The target is a DUF3788 domain-containing protein.

Target sequence: MLTVIGTKAALWSEFRTYLATHYDHEPNLSIGKKEHDWTIRYRKSGKTLVTLSPEKNGFCVLVVLGKDEVTRAVEADLNPYVKHIFETAKQYHDGRWLWIRPRNKKDIESIKTLLRVKKRPKMTSEK

Starting minibinder: DLSFLDGLSPKERRRKQRRIMMYLLQYLASGVVTPREVARFLKKYPEMLKVYKQFMAAAAQGKTPEQTVAEEDAAEQ

Predicted structure:
Amino acid sequence: MLTVIGTKAALWSEFRTYLATHYDHEPNLSIGKKEHDWTIRYRKSGKTLVTLSPEKNGFCVLVVLGKDEVTRAVEADLNPYVKHIFETAKQYHDGRWLWIRPRNKKDIESIKTLLRVKKRPKMTSEK
Amino acid sequence: DLSFLDGLSPKERRRKQRRIMMYLLQYLASGVVTPREVARFLKKYPEMLKVYKQFMAAAAQGKTPEQTVAEEDAAEQ
């Protein structure tokens, strides 16, 4: 039996909880061109915040940065792994596409920092 | 989008739909996706709702999604 996400399940759950807690973007489950190509896109008002894709023993996080967001992300405090992905990512006409496969919590914290560049997270009710 | 099913024979289309459902149910059972997300997917793709009902009927008889795929594939040989 194949274990979806595998050892990254805690990172997946933590990150999805963070998104639900701090952003209003609605997750939308979609399938790609193959029966195993699934994505969850977090969208609000026609804009995508982040896209998640389950993989065997992990998952991929896609963050697309527009021109102004790329400029602000240069100043962001990213760990070396995520920083390298940001610096070497392909630039397309619709943005810079960051395909990040988180290994640990530090990678997730850098992804959260990138999301803050795109959209300020809402405060929780706890204060 | 299920457009990759276009142009398949009826048999091939059913085989792909069963595999789509198997993966979806594996994700649901493992907590990778939520029941709400599955419900929205099925509302968007009504033909997959029929497949879902077939898998749920098999599950009521104690069959896993993997067993349902294997048995339905064999029945079409």

Every structure and binding outcome here is computed from a model of the complex, not measured.

The first candidate is D1M+Y27W, and its predicted consequence for complex formation is a large loss. At the binder's N-terminus, the backbone hydrogen bond from D1 to target I31 disappears, and methionine finds no steady partner. In helix 1, W27 meets target V4, W38 and P54 just as tyrosine did, so its extra bulk reaches nothing new. Either replacement could be responsible, and the starting design remains the incumbent.

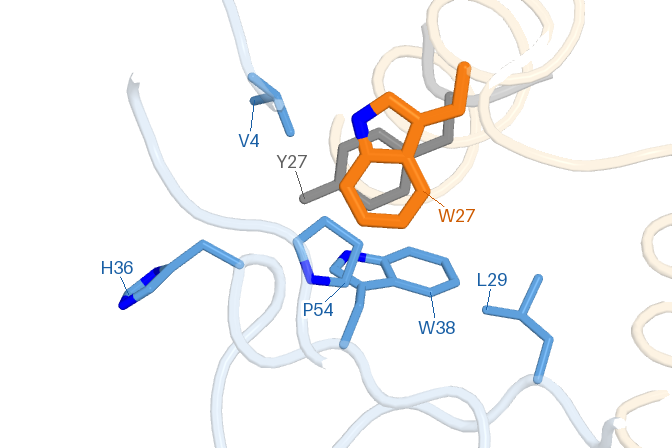
Y27W beside target V4, W38 and P54, with the old side chain gray, the new one orange and target residues blue. Here and below, any dashes link polar atoms that lie close in one sampled model; the text counts only contacts that most of the models share.

With K16R+L24I installed in helix 1, the design is expected to be an inferior binder. The new arginine keeps lysine's salt bridge to target E35 and adds a hydrogen bond to the backbone of target K33. I24 stays against target W38 and also reaches target L29. Binder F4 slips off target G32, but the contacts mostly grow and don't readily explain the decline.

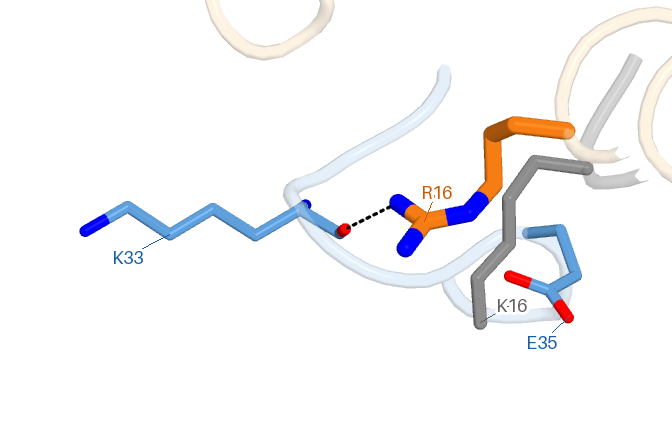
K16R with target K33 and E35.

For Y27L, the predicted binding verdict is favorable. Leucine keeps the contacts with target V4 and W38, though in this model it gives up target P54. A compact aliphatic side chain may fit this nonpolar patch more comfortably than tyrosine, with its ring and polar hydroxyl. This candidate becomes the incumbent.

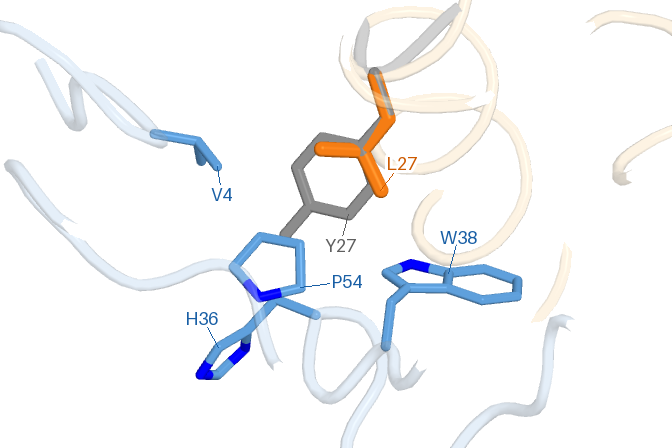
Y27L among target V4, H36, W38 and P54.

Introduced into the new incumbent, K44A has essentially no effect on modelled binding. Neither lysine nor alanine at this helix 2 position holds a lasting contact with the target, so the charge appears dispensable. The replacement is not kept.

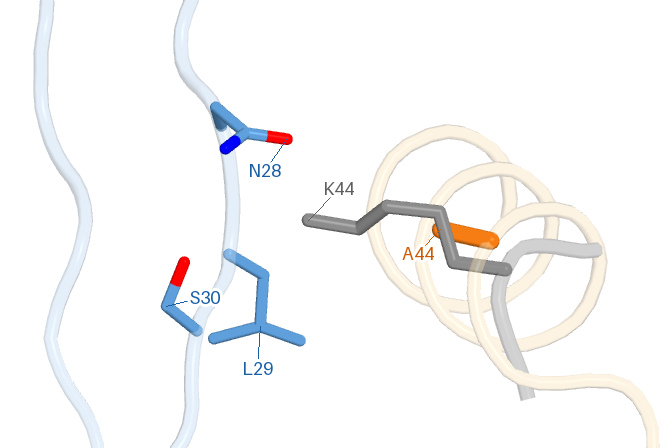
K44A near target N28, L29 and S30.

If the binder takes on F4Y, its complex is predicted to form about as readily. In the N-terminal loop, F4 lies along target G32, K33 and K34. Tyrosine touches only K33 of that loop and hydrogen bonds to its backbone, while binder I20 loses target I31. The polar gain may offset the lost packing, and the incumbent stands.

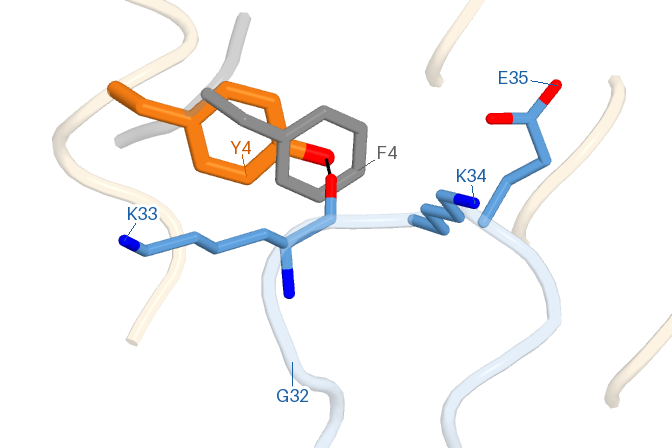
F4Y along the target loop from G32 to E35.

As a result of V32F+E37W, computed affinity decreases. V32, in the loop between helices 1 and 2, nestles against target I5, W12 and P54, with backbone hydrogen bonds to target W12 and R16. Phenylalanine extends to target V4, I40, L52 and S53 but loses the bond to R16. In helix 2, W37 trades glutamate's salt bridge with that same arginine for broader packing. The added nonpolar contact apparently cannot repay the polar losses, though the replacements are not separated here.

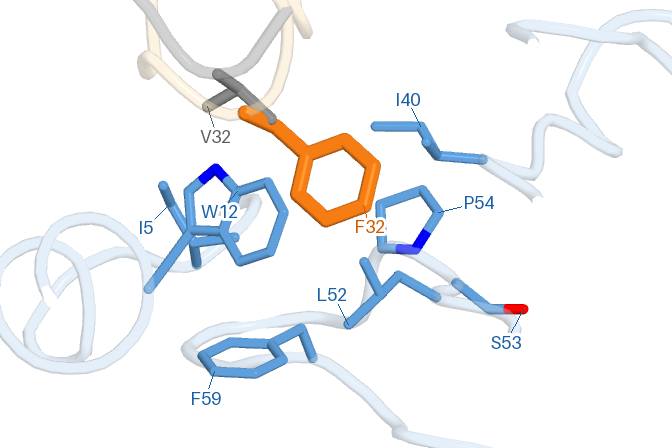
V32F with target I5, W12, I40, L52, S53 and P54.

Next comes E37L alone, and the modelled effect on complex formation is a loss. Leucine touches target P27 and I40, but leaves target L29 and cannot pair with target R16. The backbone bond from binder V32 to that arginine also goes, suggesting that glutamate both balances its charge and holds it in position.

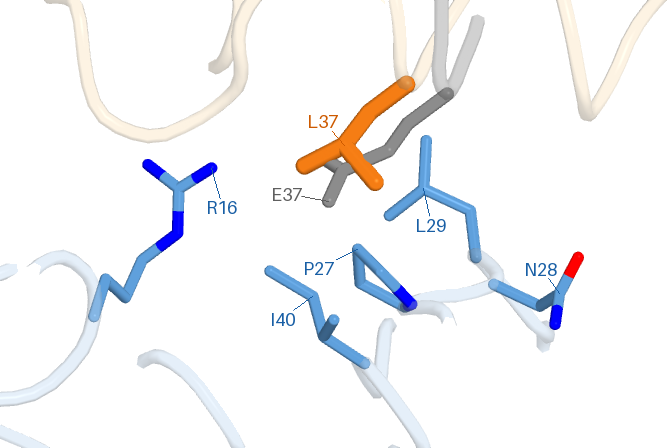
E37L facing target R16, P27, L29 and I40.

Carrying F4V+F41R, the candidate is predicted to be a far poorer binder. The short valine retains only K33 of the target loop. In helix 2, F41 had covered target I31 and W38, whereas arginine turns to target L29 and S30, hydrogen bonding to the L29 backbone. Taking a ring off that hydrophobic surface is a plausible cost, but the thinner loop contact and a lost salt bridge between binder K16 and target E35 may contribute.

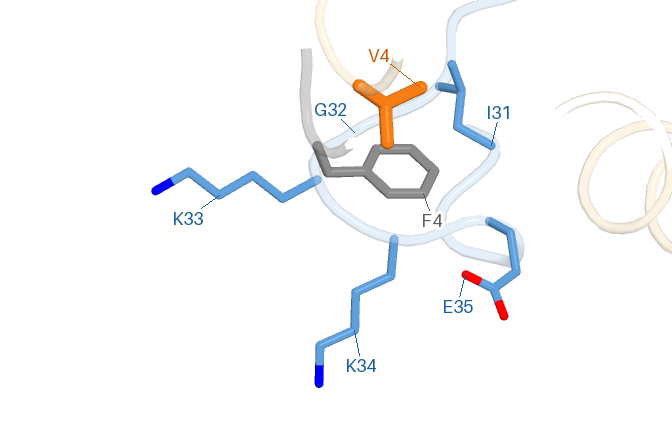
F4V beside target residues I31 through E35.

On V33L+F41L, the computed verdict is strongly unfavorable. Loop residue V33 only grazes the target, and leucine there settles more firmly against target L29 and I40. L41 keeps target W38 but exchanges target I31 for L29. Crowding at position 33 or the missing aromatic face at 41 could each account for the result.

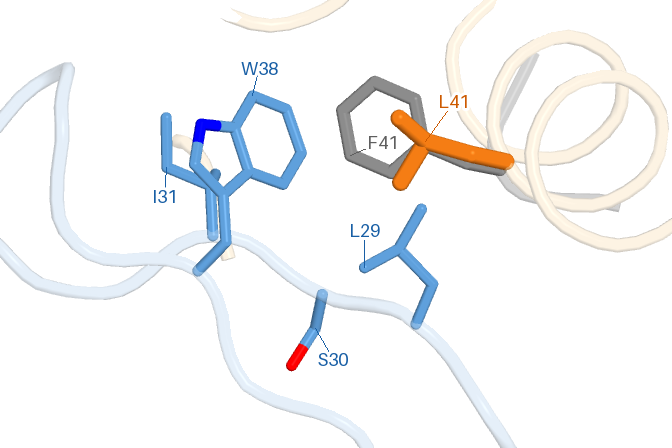
F41L with target L29, S30, I31 and W38.

Putting I20M+L27F into helix 1 leaves predicted binding about where it was. M20 keeps isoleucine's contacts with target I31 and E35, and engages target W38 through a backbone hydrogen bond in place of packing. F27 adds target P54, while binder L2 loses target I31 and binder F4 shifts onto it from target G32 and K33. Gains and losses may cancel, and the incumbent still carries only Y27L.

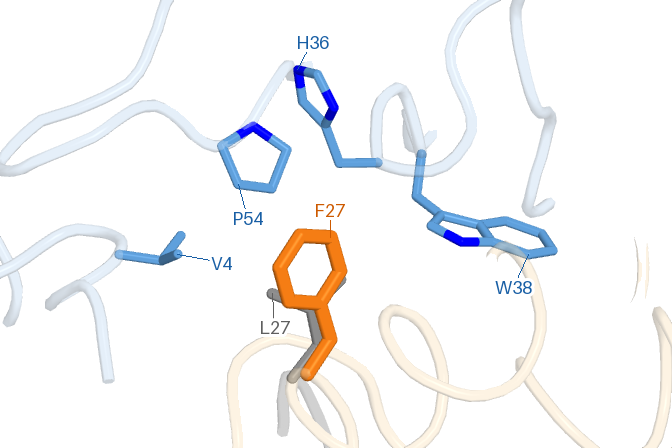
L27F among target V4, H36, W38 and P54.

After F4M+I20M, the complex is expected to form more readily. M20 makes the same contacts as in the previous candidate. M4 lies against target I31, K34 and E35, where phenylalanine lay along G32, K33 and K34, and binder F41 lets go of target I31. The flexible methionines may fit well together around I31 and the aliphatic stem of E35, but neither can be credited alone. Both join L27 in the new incumbent.

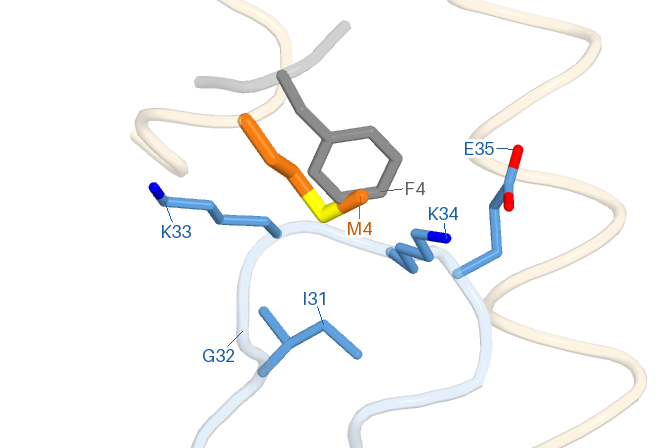
F4M beside target residues I31 through E35.

Following K16A, predicted affinity holds. Alanine in helix 1 still touches target E35, although the salt bridge is gone. An ion pair on a target loop may be worth little if water competes for both charges. The incumbent keeps its lysine.

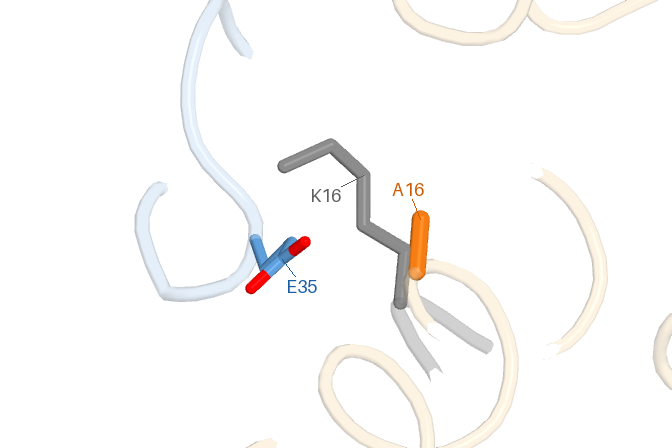
K16A opposite target E35.

L24Y+F41I brings a large predicted loss in complex formation. In the incumbent, L24 and F41 both rest on target W38 from different helices, with F41 also covering target L29. The candidate cannot be placed reliably on the target, so there are no new contacts to interpret. A larger, more polar residue at 24 and a branched one at 41 might spoil the fit around the tryptophan.

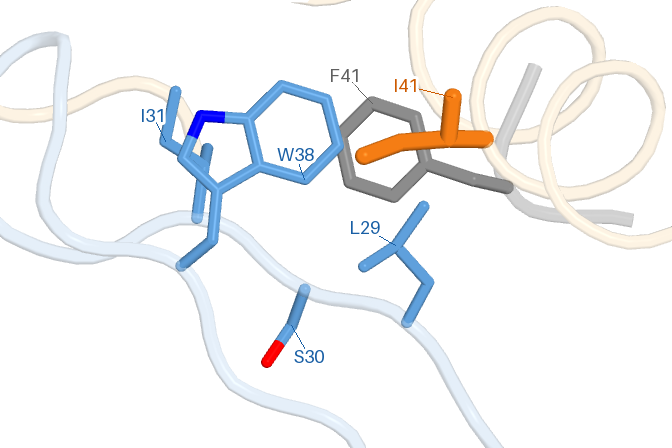
F41I with target L29, S30, I31 and W38.

With R36A in place, the model gives a roughly equivalent binder. This helix 2 arginine merely brushes target E26, and alanine has no persistent partner. Binder L27 also loses a contact with target P54 seen in the incumbent, apparently at little cost. The replacement is not carried forward.

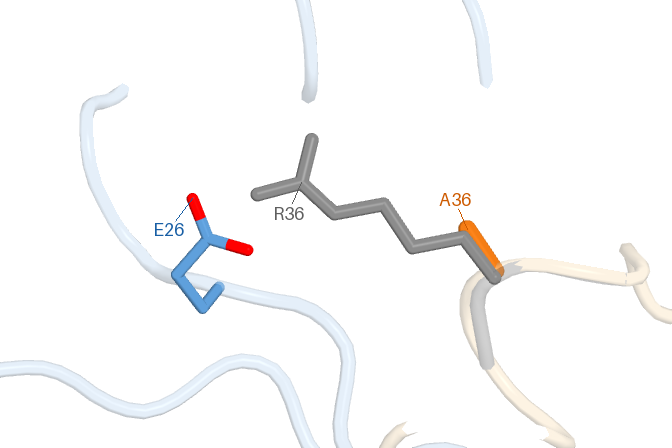
R36A near target E26.

The predicted verdict on M20L is unfavorable. Leucine retains target I31 and the backbone bond to target W38, but leaves target E35 to lean on D37 and W38. Binder M4 loses target K34 and E35, and binder K16 no longer lies against E35. The branched side chain seems to disturb how its neighbors meet that loop.

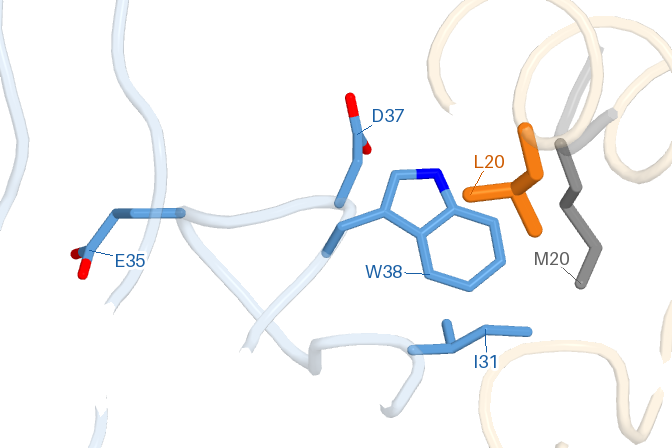
M20L among target I31, E35, D37 and W38.

Added to the incumbent, M20I+E37L impairs computed binding. Restoring isoleucine swaps the backbone bond with target W38 for side-chain contact, and binder M4 loses target E35. With L37, target R16 again loses both its salt bridge and its bond to the binder's V32 backbone. That echoes E37L alone, although position 20 may share the cost.

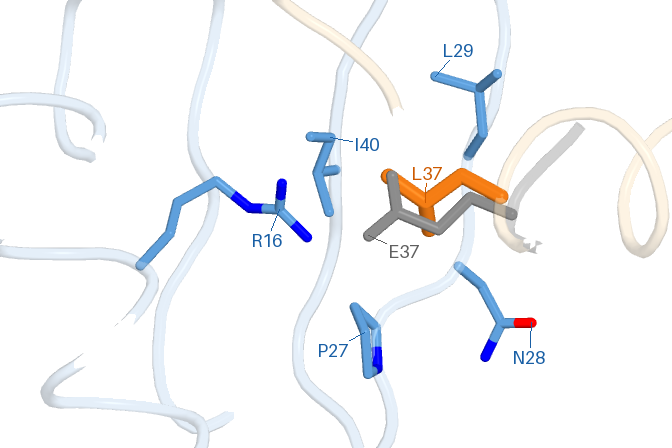
E37L with target R16, P27, N28, L29 and I40.

If the binder undergoes S30T, the modelled complex forms about as readily. Neither serine nor threonine at this helix 1 position steadily engages the target, so the extra methyl group has little to act on. Serine stays.

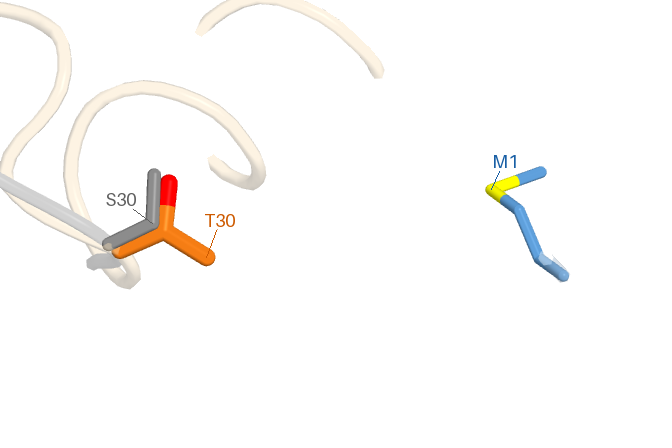
S30T near target M1.

With K11A+M20A, both in helix 1, expected affinity is about unchanged. Position 11 has no stable target contact either way. A20 loses target I31 but keeps target E35 and the backbone bond to target W38, while binder M4 and K16 shift toward target K33. Since alanine is tolerated here and leucine was not, shape may matter more than hydrophobic bulk at position 20. M4 loses target K34 and E35 in both candidates, so that loss alone cannot explain leucine's result. The incumbent is retained.

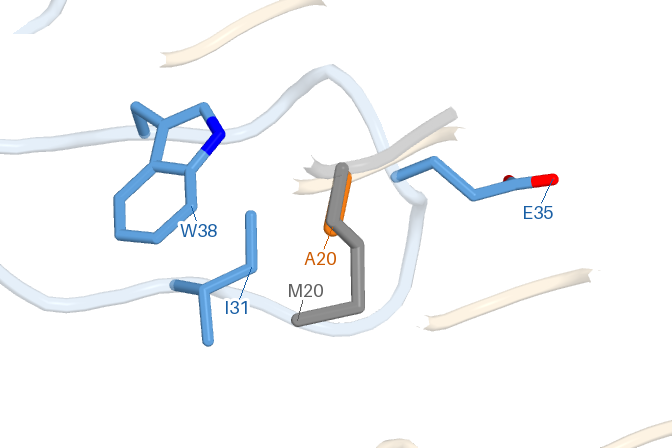
M20A with target I31, E35 and W38.

The best design overall is F4M+I20M+Y27L, predicted to bind far better than the start and with a confidently modelled interface.

Final sequence: DLSMLDGLSPKERRRKQRRMMMYLLQLLASGVVTPREVARFLKKYPEMLKVYKQFMAAAAQGKTPEQTVAEEDAAEQ

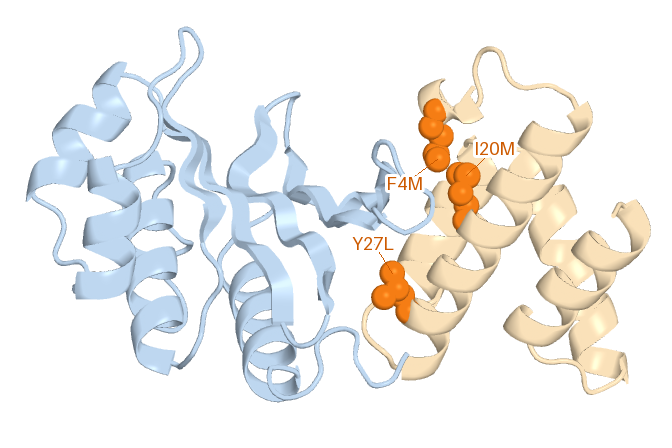
The whole final complex, with the target pale blue, the binder pale orange and the side chains changed by F4M+I20M+Y27L as orange spheres.

Against this target, the predictions favor a closely fitted hydrophobic cover over the strand residues W38 and L29, supplied by binder L24, L27, V33 and F41. Leucine is preferred to tyrosine at 27. Phenylalanine is the safest choice at 41, since every candidate replacing it fares far worse, although each also carries another replacement. Next to this cover, they favor an acidic binder E37 paired with target R16, and a compact V32 whose backbone bonds to target W12 and R16. Along target I31 to E35, the flexible binder pair M4 and M20 does best, with R19 and Y23 also lying against the loop.

Binder positions 11, 16, 30, 36 and 44 look tolerant of the alanine or threonine replacements tried. The predictions argue against trading the charge at 37 for a hydrophobic side chain, putting leucine at 20, disturbing L24 and F41, or adding bulk simply because it touches more of the target.